The target is an endonuclease domain-containing protein from Pseudomonadota, possibly a single domain of it.

Target sequence: MAAPRRARAKRMRREPTEAEKLFWWEIRDRRLEGHKFKRQYLVAGYIADFVCLERKLIIELDGGQHSETTEYDAKRSADLQVHGFRVLRIWNAEIFKNMEGVIDAVLAELGSSSPSPSP

Starting minibinder sequence: QKLLEEIIKLFEKAAGDPKSLKKAFKEASKESNPEVAEFFGYFVKALEKDPNSPEDYKAVIRNFIYILKKMLAQ

Predicted complex (target, then binder):
């Protein structure tokens, strides 16, 4: 099994991808029903692509280049889940083909299906 | 502005062919703001990197038009 490449992950976090720039444009400045998202934000020791802290929803864009390890992603998701976060993973291809459907999926996670954090 | 209608028409003519899409955008980019040009480049690059079915090509164009409408309404 190929080992994950730390330098690759670090490089991607410093410069947003095209898909990340497009998605950020759609959700920045509370554009998505007033929800506040942050990008490249440190959560529980991990840098999240996008996070809505109020709803404890993390959104990760997957490049589909497929050199990334699923074992790292599973551990990362489990660690974030222990801290109360849900992780929604979205293919970059969906960003380019169906932004409206991506936004619908995000809204569904924010509103009706997302367990509320404890008050 | 009516620029959006011209861009939509050009993209509809170019459906199914990345080369025609690049040519259509070159004409439209004379009047586009830098953000439109940048985002268009992202979409073309995605199409060129992964050969797609004609249905995928149409989805990408429709999606770009969706985003473009929001950008120009800003």
């Amino acid at each position: 099994m190929a080992a994950p490449r730390r330098a690759r992950a670090k490089r991607m976090r410093r410069e947003p991808t095209e898909a990340e720039k497009l998605f950020w444009w759609e959700i920045r400045d509370r554009r998505l029903e007033g929800h506040k998202f942050k990008r490249q934000y440190l959560v529980a020791g991990y840098i999240a692509d996008f996070v809505c802290l109020e709803r404890k929803l993390i959104i990760e864009l997957d490049g589909g280049q497929h050199s990334e390890t699923t074992e790292y992603d599973a551990k990362r998701s489990a660690d974030l889940q222990v801290h109360g976060f849900r992780v929604l993973r979205i293919w970059n291809a969906e960003i380019f083909k169906n932004m409206e459907g991506v936004i619908d999926a995000v809204l569904a996670e924010l509103g009706s299906s997302s367990p509320s954090p404890s008050p | 502005q009516k620029l959006l209608e011209e861009i939509i028409k050009l993209f509809e003519k170019a459906a199914g062919d990345p080369k025609s899409l690049k040519k259509a955008f070159k004409e439209a980019s004379k009047e586009s703001n830098p953000e439109v040009a940048e985002f268009f480049g992202y979409f073309v690059k995605a199409l060129e990197k992964d050969p797609n079915s004609p249905e995928d090509y149409k989805a990408v164009i429709r999606n770009f038009i969706y985003i473009l409408k929001k950008m120009l309404a800003q």

All structures and outcomes described here come from computation, not measurement.

## Trial 1: F39E and Y42D

The replacements F39E and Y42D, both in helix 3 of the binder, cause a large predicted loss against the starting design, which remains the parent. Originally, F39 lies against target L22 and W25, and Y42 against target E18, K21 and L22. The variant cannot be placed reliably on the target. Putting carboxylates in place of rings beside a leucine and a tryptophan probably removes hydrophobic contact, although the share of each replacement is unknown.

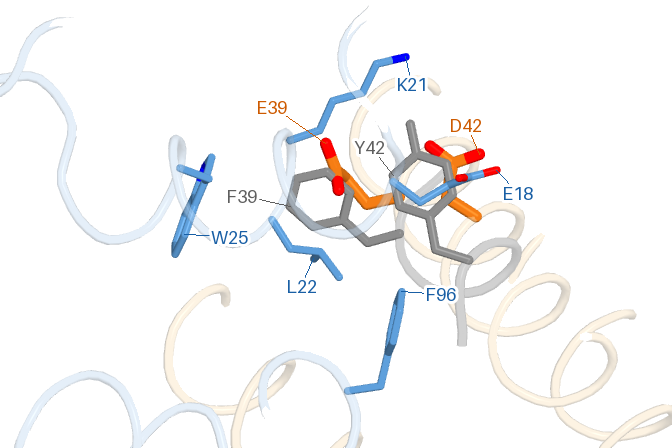
F39E and Y42D laid onto the parent's pose near target E18, K21, L22, W25 and F96, with old side chains in gray, new ones in orange and target residues in blue. Each close-up shows one of several predicted models, with close polar atoms joined by dashes; some don't hold up in repeat predictions, and the text doesn't count them.

## Trial 2: V60Y

With V60Y, in helix 4, computed binding is essentially unchanged, and the parent is kept. The valine only grazes target F96 and K97, whereas the tyrosine rests against both, and binder D50 gains a salt bridge to K97. The position evidently has room for a ring, but the added contacts bring no clear benefit.

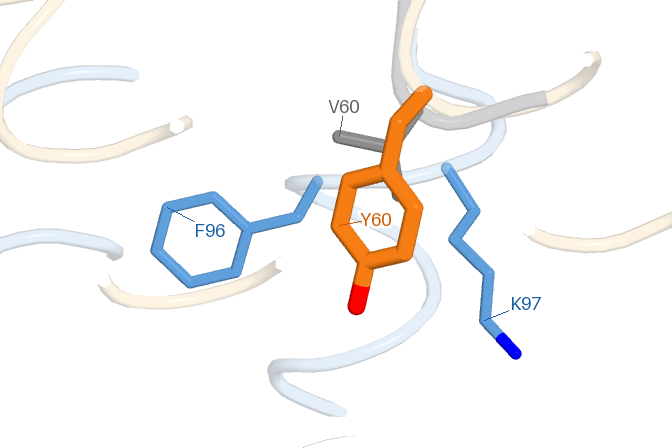
V60Y beside target F96 and K97.

## Trial 3: E35L and N63I

Combining E35L in helix 3 with N63I in helix 4 sends computed binding sharply down, and both are discarded. In the parent, E35 hydrogen-bonds to target W25. Binder N63 lies along target F96 through M99 and hydrogen-bonds to the backbone of I95, F96 and M99. No dependable binding mode emerges for the variant. Neither new side chain can form hydrogen bonds, and leaving the target backbone without its amide partner is a plausible cause, though the pair does not isolate it.

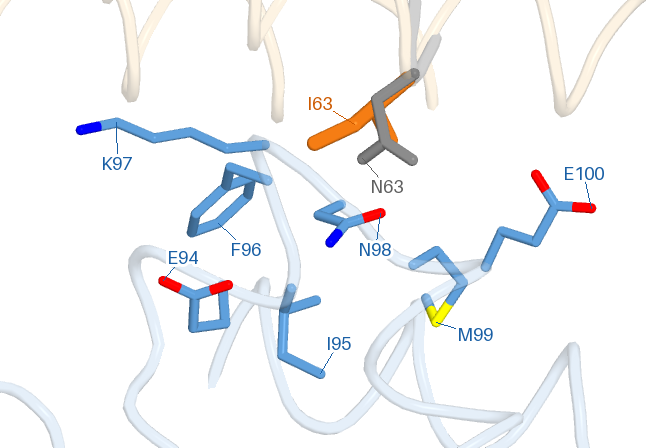
N63I laid onto the parent's pose, next to target residues E94 through E100.

## Trial 4: A46Q and I67F

A variant carrying A46Q in helix 3 and I67F in helix 4 outperforms the parent in silico and becomes the new parent. Q46 touches target F96, as the alanine did. Where I67 met only target M99, F67 also reaches L22, W25 and E26, while binder N63 stops leaning against M99. A ring spanning this largely hydrophobic patch is an appealing explanation, but the credit cannot be divided between the two replacements.

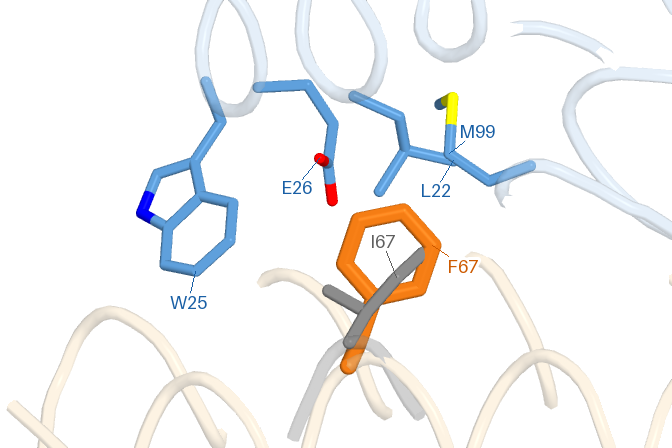
I67F among target L22, W25, E26 and M99.

## Trial 5: M71Y

M71Y, near the end of helix 4, produces a large predicted loss and is dropped. Both side chains contact target W25. The variant even adds a salt bridge from binder E38 and a hydrogen bond from binder Y42, both to target K21, and restores the contact of binder N63 with target M99. These contacts do not explain the loss. Possibly a rigid ring fits beside W25 less well than a flexible methionine.

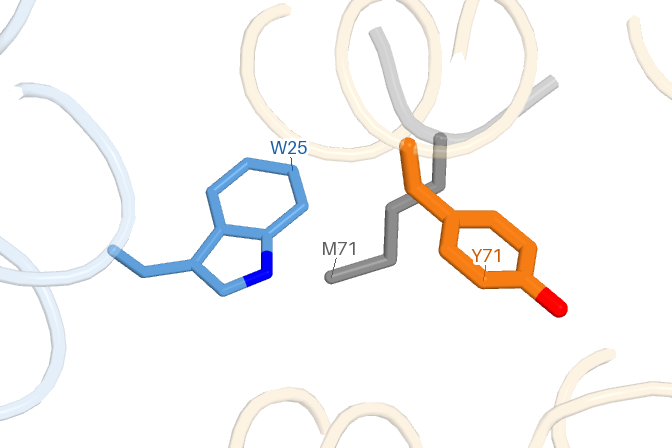
M71Y next to target W25.

## Trial 6: F67M

After F67M, computed binding goes down, so the phenylalanine stays. M67 keeps the contacts with target L22 and M99 but no longer reaches W25 or E26, and binder N63 returns to target M99. Methionine is hydrophobic too, so the result suggests that the breadth of the ring matters here. It also supports a role for F67 in trial 4, without settling what Q46 contributes.

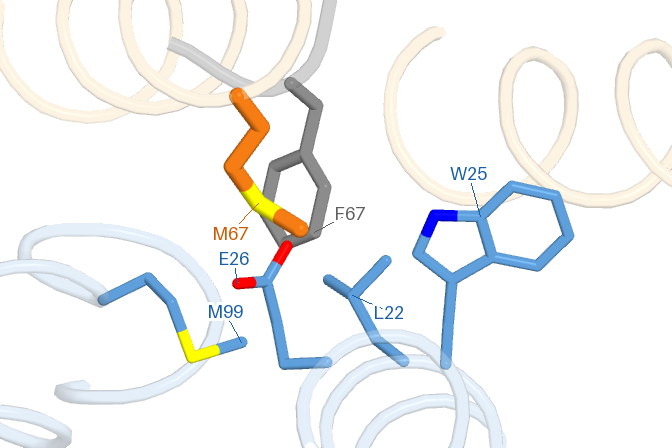
F67M with target L22, W25, E26 and M99.

## Trial 7: E35N

The helix 3 replacement E35N performs on a par with the parent in silico and is not adopted. In the parent, E35 hydrogen-bonds to target W25 and forms a salt bridge with R28, in a target loop. The shorter, neutral asparagine makes neither interaction and only brushes W25. These polar contacts therefore seem dispensable, which shifts suspicion in trial 3 toward N63I.

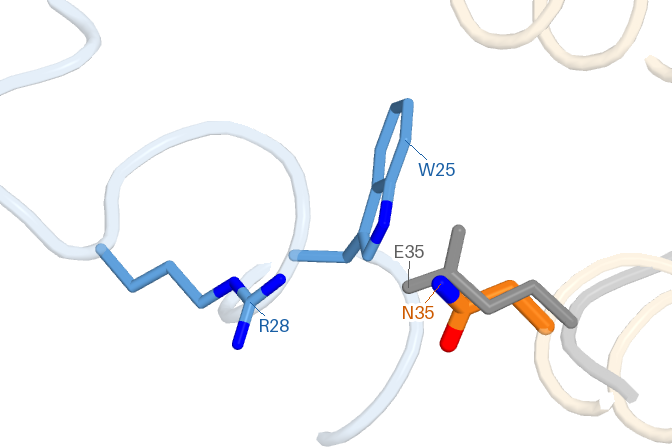
E35N near target W25 and R28.

## Trial 8: Y42H

With Y42H, the binder underperforms the parent in silico by a wide margin, and the tyrosine is retained. H42 still meets target E18 and L22 but loses the tyrosine's contact with K21, while binder N63 again touches target M99. Histidine's ring is smaller and more polar, so a likely reading is that it offers too little nonpolar surface to L22 and its surroundings.

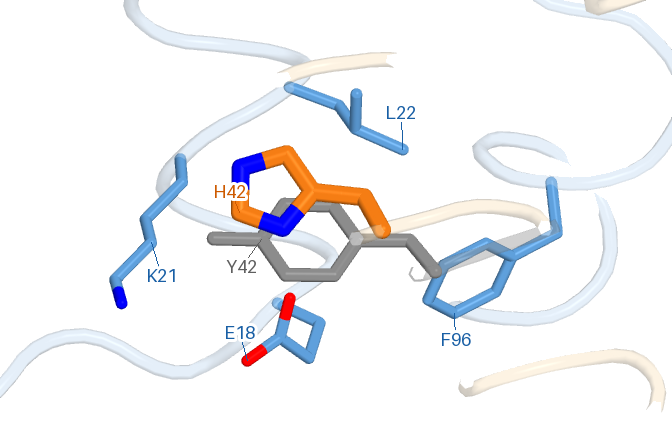
Y42H with target E18, K21, L22 and F96.

## Trial 9: Y66P

Introducing Y66P into helix 4 leads to a large predicted loss, and the parent stands. Y66 hydrogen-bonds to target E26 and lies across E26, M99 and E100, whereas the variant has no well-defined position on the target. Proline removes the ring and hydroxyl, and it also lacks the backbone NH that a helix needs. The loss may thus reflect a distorted helix, with N63 and F67 displaced, as much as the missing tyrosine.

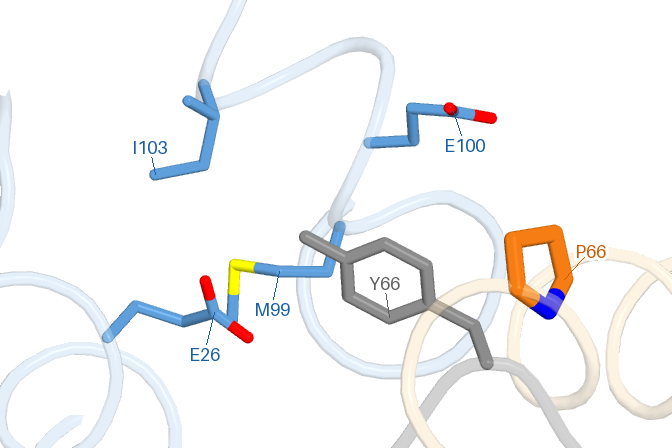
Y66P laid onto the parent's pose near target E26, M99, E100 and I103.

## Trial 10: E35Y

E35Y leaves computed binding about level, and the parent keeps its glutamate. The tyrosine rests against target W25 and hydrogen-bonds to target R28, in place of the glutamate's hydrogen bond to W25 and salt bridge to R28. Since acidic, amide and aromatic side chains all fare alike, position 35 appears to contribute little that is specific.

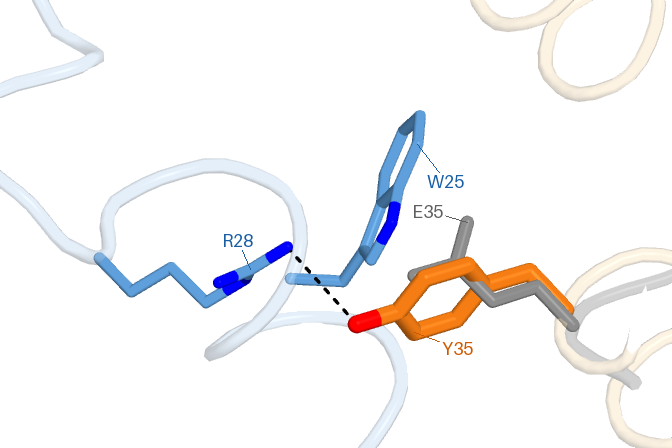
E35Y near target W25 and R28.

## Trial 11: M71A

Computed binding goes down with M71A, which is not carried forward. The alanine still touches target W25, but contacts shift elsewhere. Binder F67 loses target E26 and M99, and binder Y42 loses target L22. Meanwhile, binder E38 forms a salt bridge with target K21, binder F39 reaches the same lysine, and binder N63 regains target M99. With both alanine and tyrosine faring worse, methionine's size and flexibility may help seat the binder against W25.

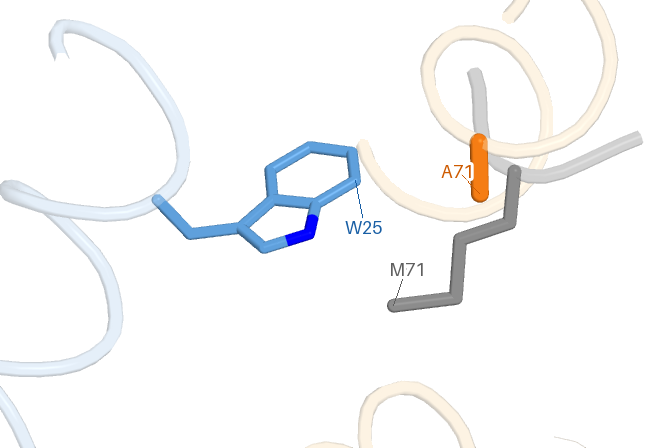
M71A next to target W25.

## Trial 12: Y42D and V60L

Together, Y42D in helix 3 and V60L in helix 4 give a large predicted loss, and neither is kept. In the parent, Y42 covers target E18, K21 and L22, while V60 only skims target F96 and K97. The variant's placement is too uncertain to assign contacts. Y42D is the likelier cause, since it puts a negative charge near E18 and the nonpolar L22, and position 60 tolerated tyrosine earlier. Neither replacement is tested alone, however.

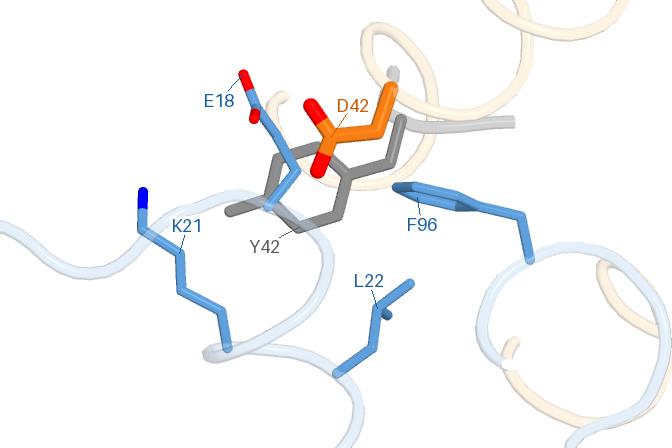
Y42D with target E18, K21, L22 and F96.

## Trial 13: F39W and A59E

The pairing of F39W in helix 3 with A59E in helix 4 strongly underperforms in silico, so the parent is unchanged. W39 contacts target L22 and W25, as the phenylalanine did, and E59 contacts target K97, as the alanine did, without forming a salt bridge. The contacts leave the loss unexplained. Both side chains are larger than before, so crowding is possible at either site.

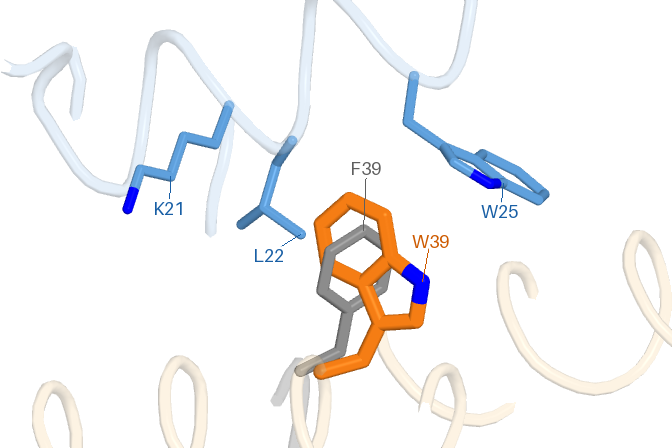
F39W beside target K21, L22 and W25.

## Trial 14: E38M

For E38M, in helix 3, the predicted effect is neutral, and the replacement is set aside. E38 makes only marginal contact with target K21 in the parent, and M38 has no persistent contact with the target. The position seems to lie at the rim of the interface, where a hydrophobic side chain finds little to bury itself against.

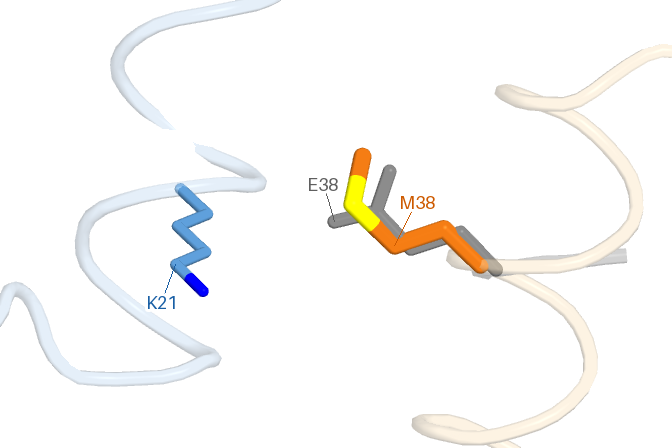
E38M near target K21.

## Trial 15: Y42I

Y42I yields a predicted gain, and this variant becomes the parent. The isoleucine keeps the contacts with target E18 and L22, gives up K21 and newly reaches F96. Binder E38 now forms a salt bridge with target K21. A branched, nonpolar side chain probably suits the surface between L22 and F96 better than tyrosine does. Histidine also lost contact with K21, so its poor result more likely reflects polarity or shape than that missing contact.

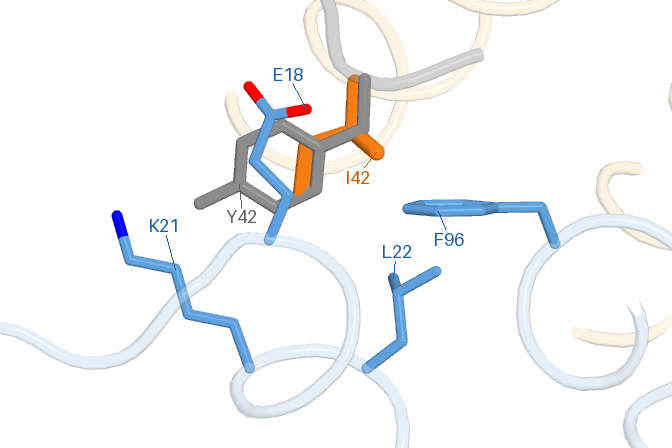
Y42I with target E18, K21, L22 and F96.

## Trial 16: I42V

With I42V, computed binding goes down, and the isoleucine is retained. The valine touches the same target residues, E18, L22 and F96, while binder Y66 loses its hydrogen bond to target E26. Valine is one methylene group smaller and may fill the space less snugly, slightly shifting the binder. Hydrophobic character alone does not appear sufficient at this position.

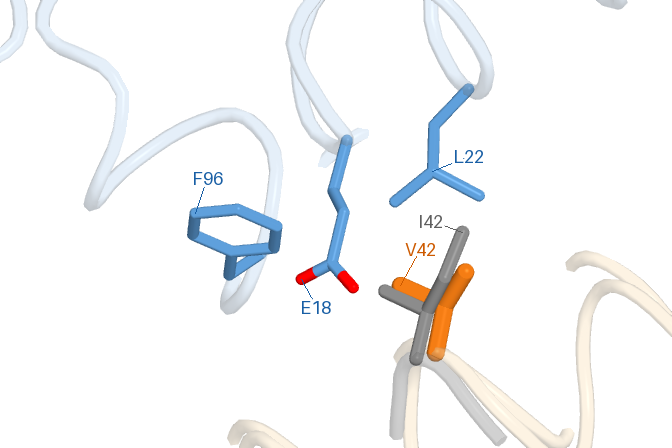
I42V with target E18, L22 and F96.

## Final design and what the target favors

The best design is the variant from trial 15, which carries Y42I, A46Q and I67F. It far outperforms the starting design in silico, and its interface is predicted with confidence.

Final sequence: QKLLEEIIKLFEKAAGDPKSLKKAFKEASKESNPEVAEFFGIFVKQLEKDPNSPEDYKAVIRNFIYFLKKMLAQ

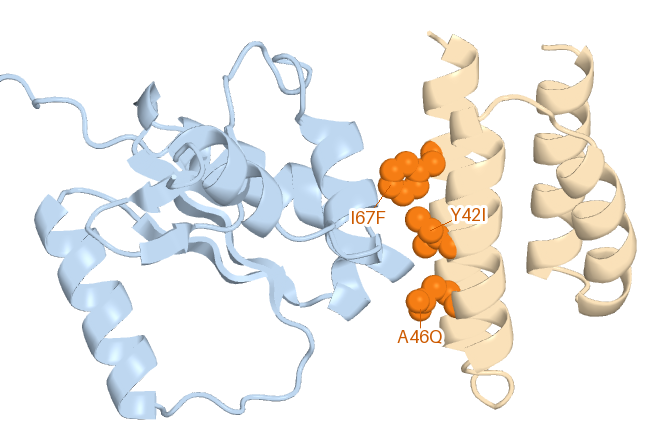
The whole final complex, with the target in pale blue, the binder in pale orange and the side chains changed from the start (Y42I, A46Q and I67F) as orange spheres.

The predictions favor close hydrophobic coverage of target L22, W25, F96 and M99 by binder helices 3 and 4. Binder position 42 does best with isoleucine, which spans L22 and F96, and position 67 with phenylalanine, which stretches from L22 and W25 to M99. Methionine is preferred at position 71, against W25. Binder F39 and F43 complete the cover over L22, and Q46 meets F96, though their individual contributions are not isolated.

Polar contacts surround this core. The predictions support keeping binder N63, whose amide pairs with the target backbone at I95, F96 and M99, and binder Y66, which hydrogen-bonds to target E26, although the evidence comes only from a paired replacement and a proline. Binder K45, D56 and K70 form salt bridges with target E18, K97 and E26, respectively, but are untested. Binder positions 35, 38 and 60 tolerate the single replacements tried, with no predicted gain.

The predictions disfavor histidine or the smaller valine at binder position 42, methionine at 67, alanine or tyrosine at 71, and proline within helix 4. Paired replacements also caution against acidic side chains at 39 and 42, and against enlarging 39 and 59 together. Overall, they favor side chains of well-matched size and shape over the target's hydrophobic patch, while extra contacts at the rim do not by themselves raise computed binding.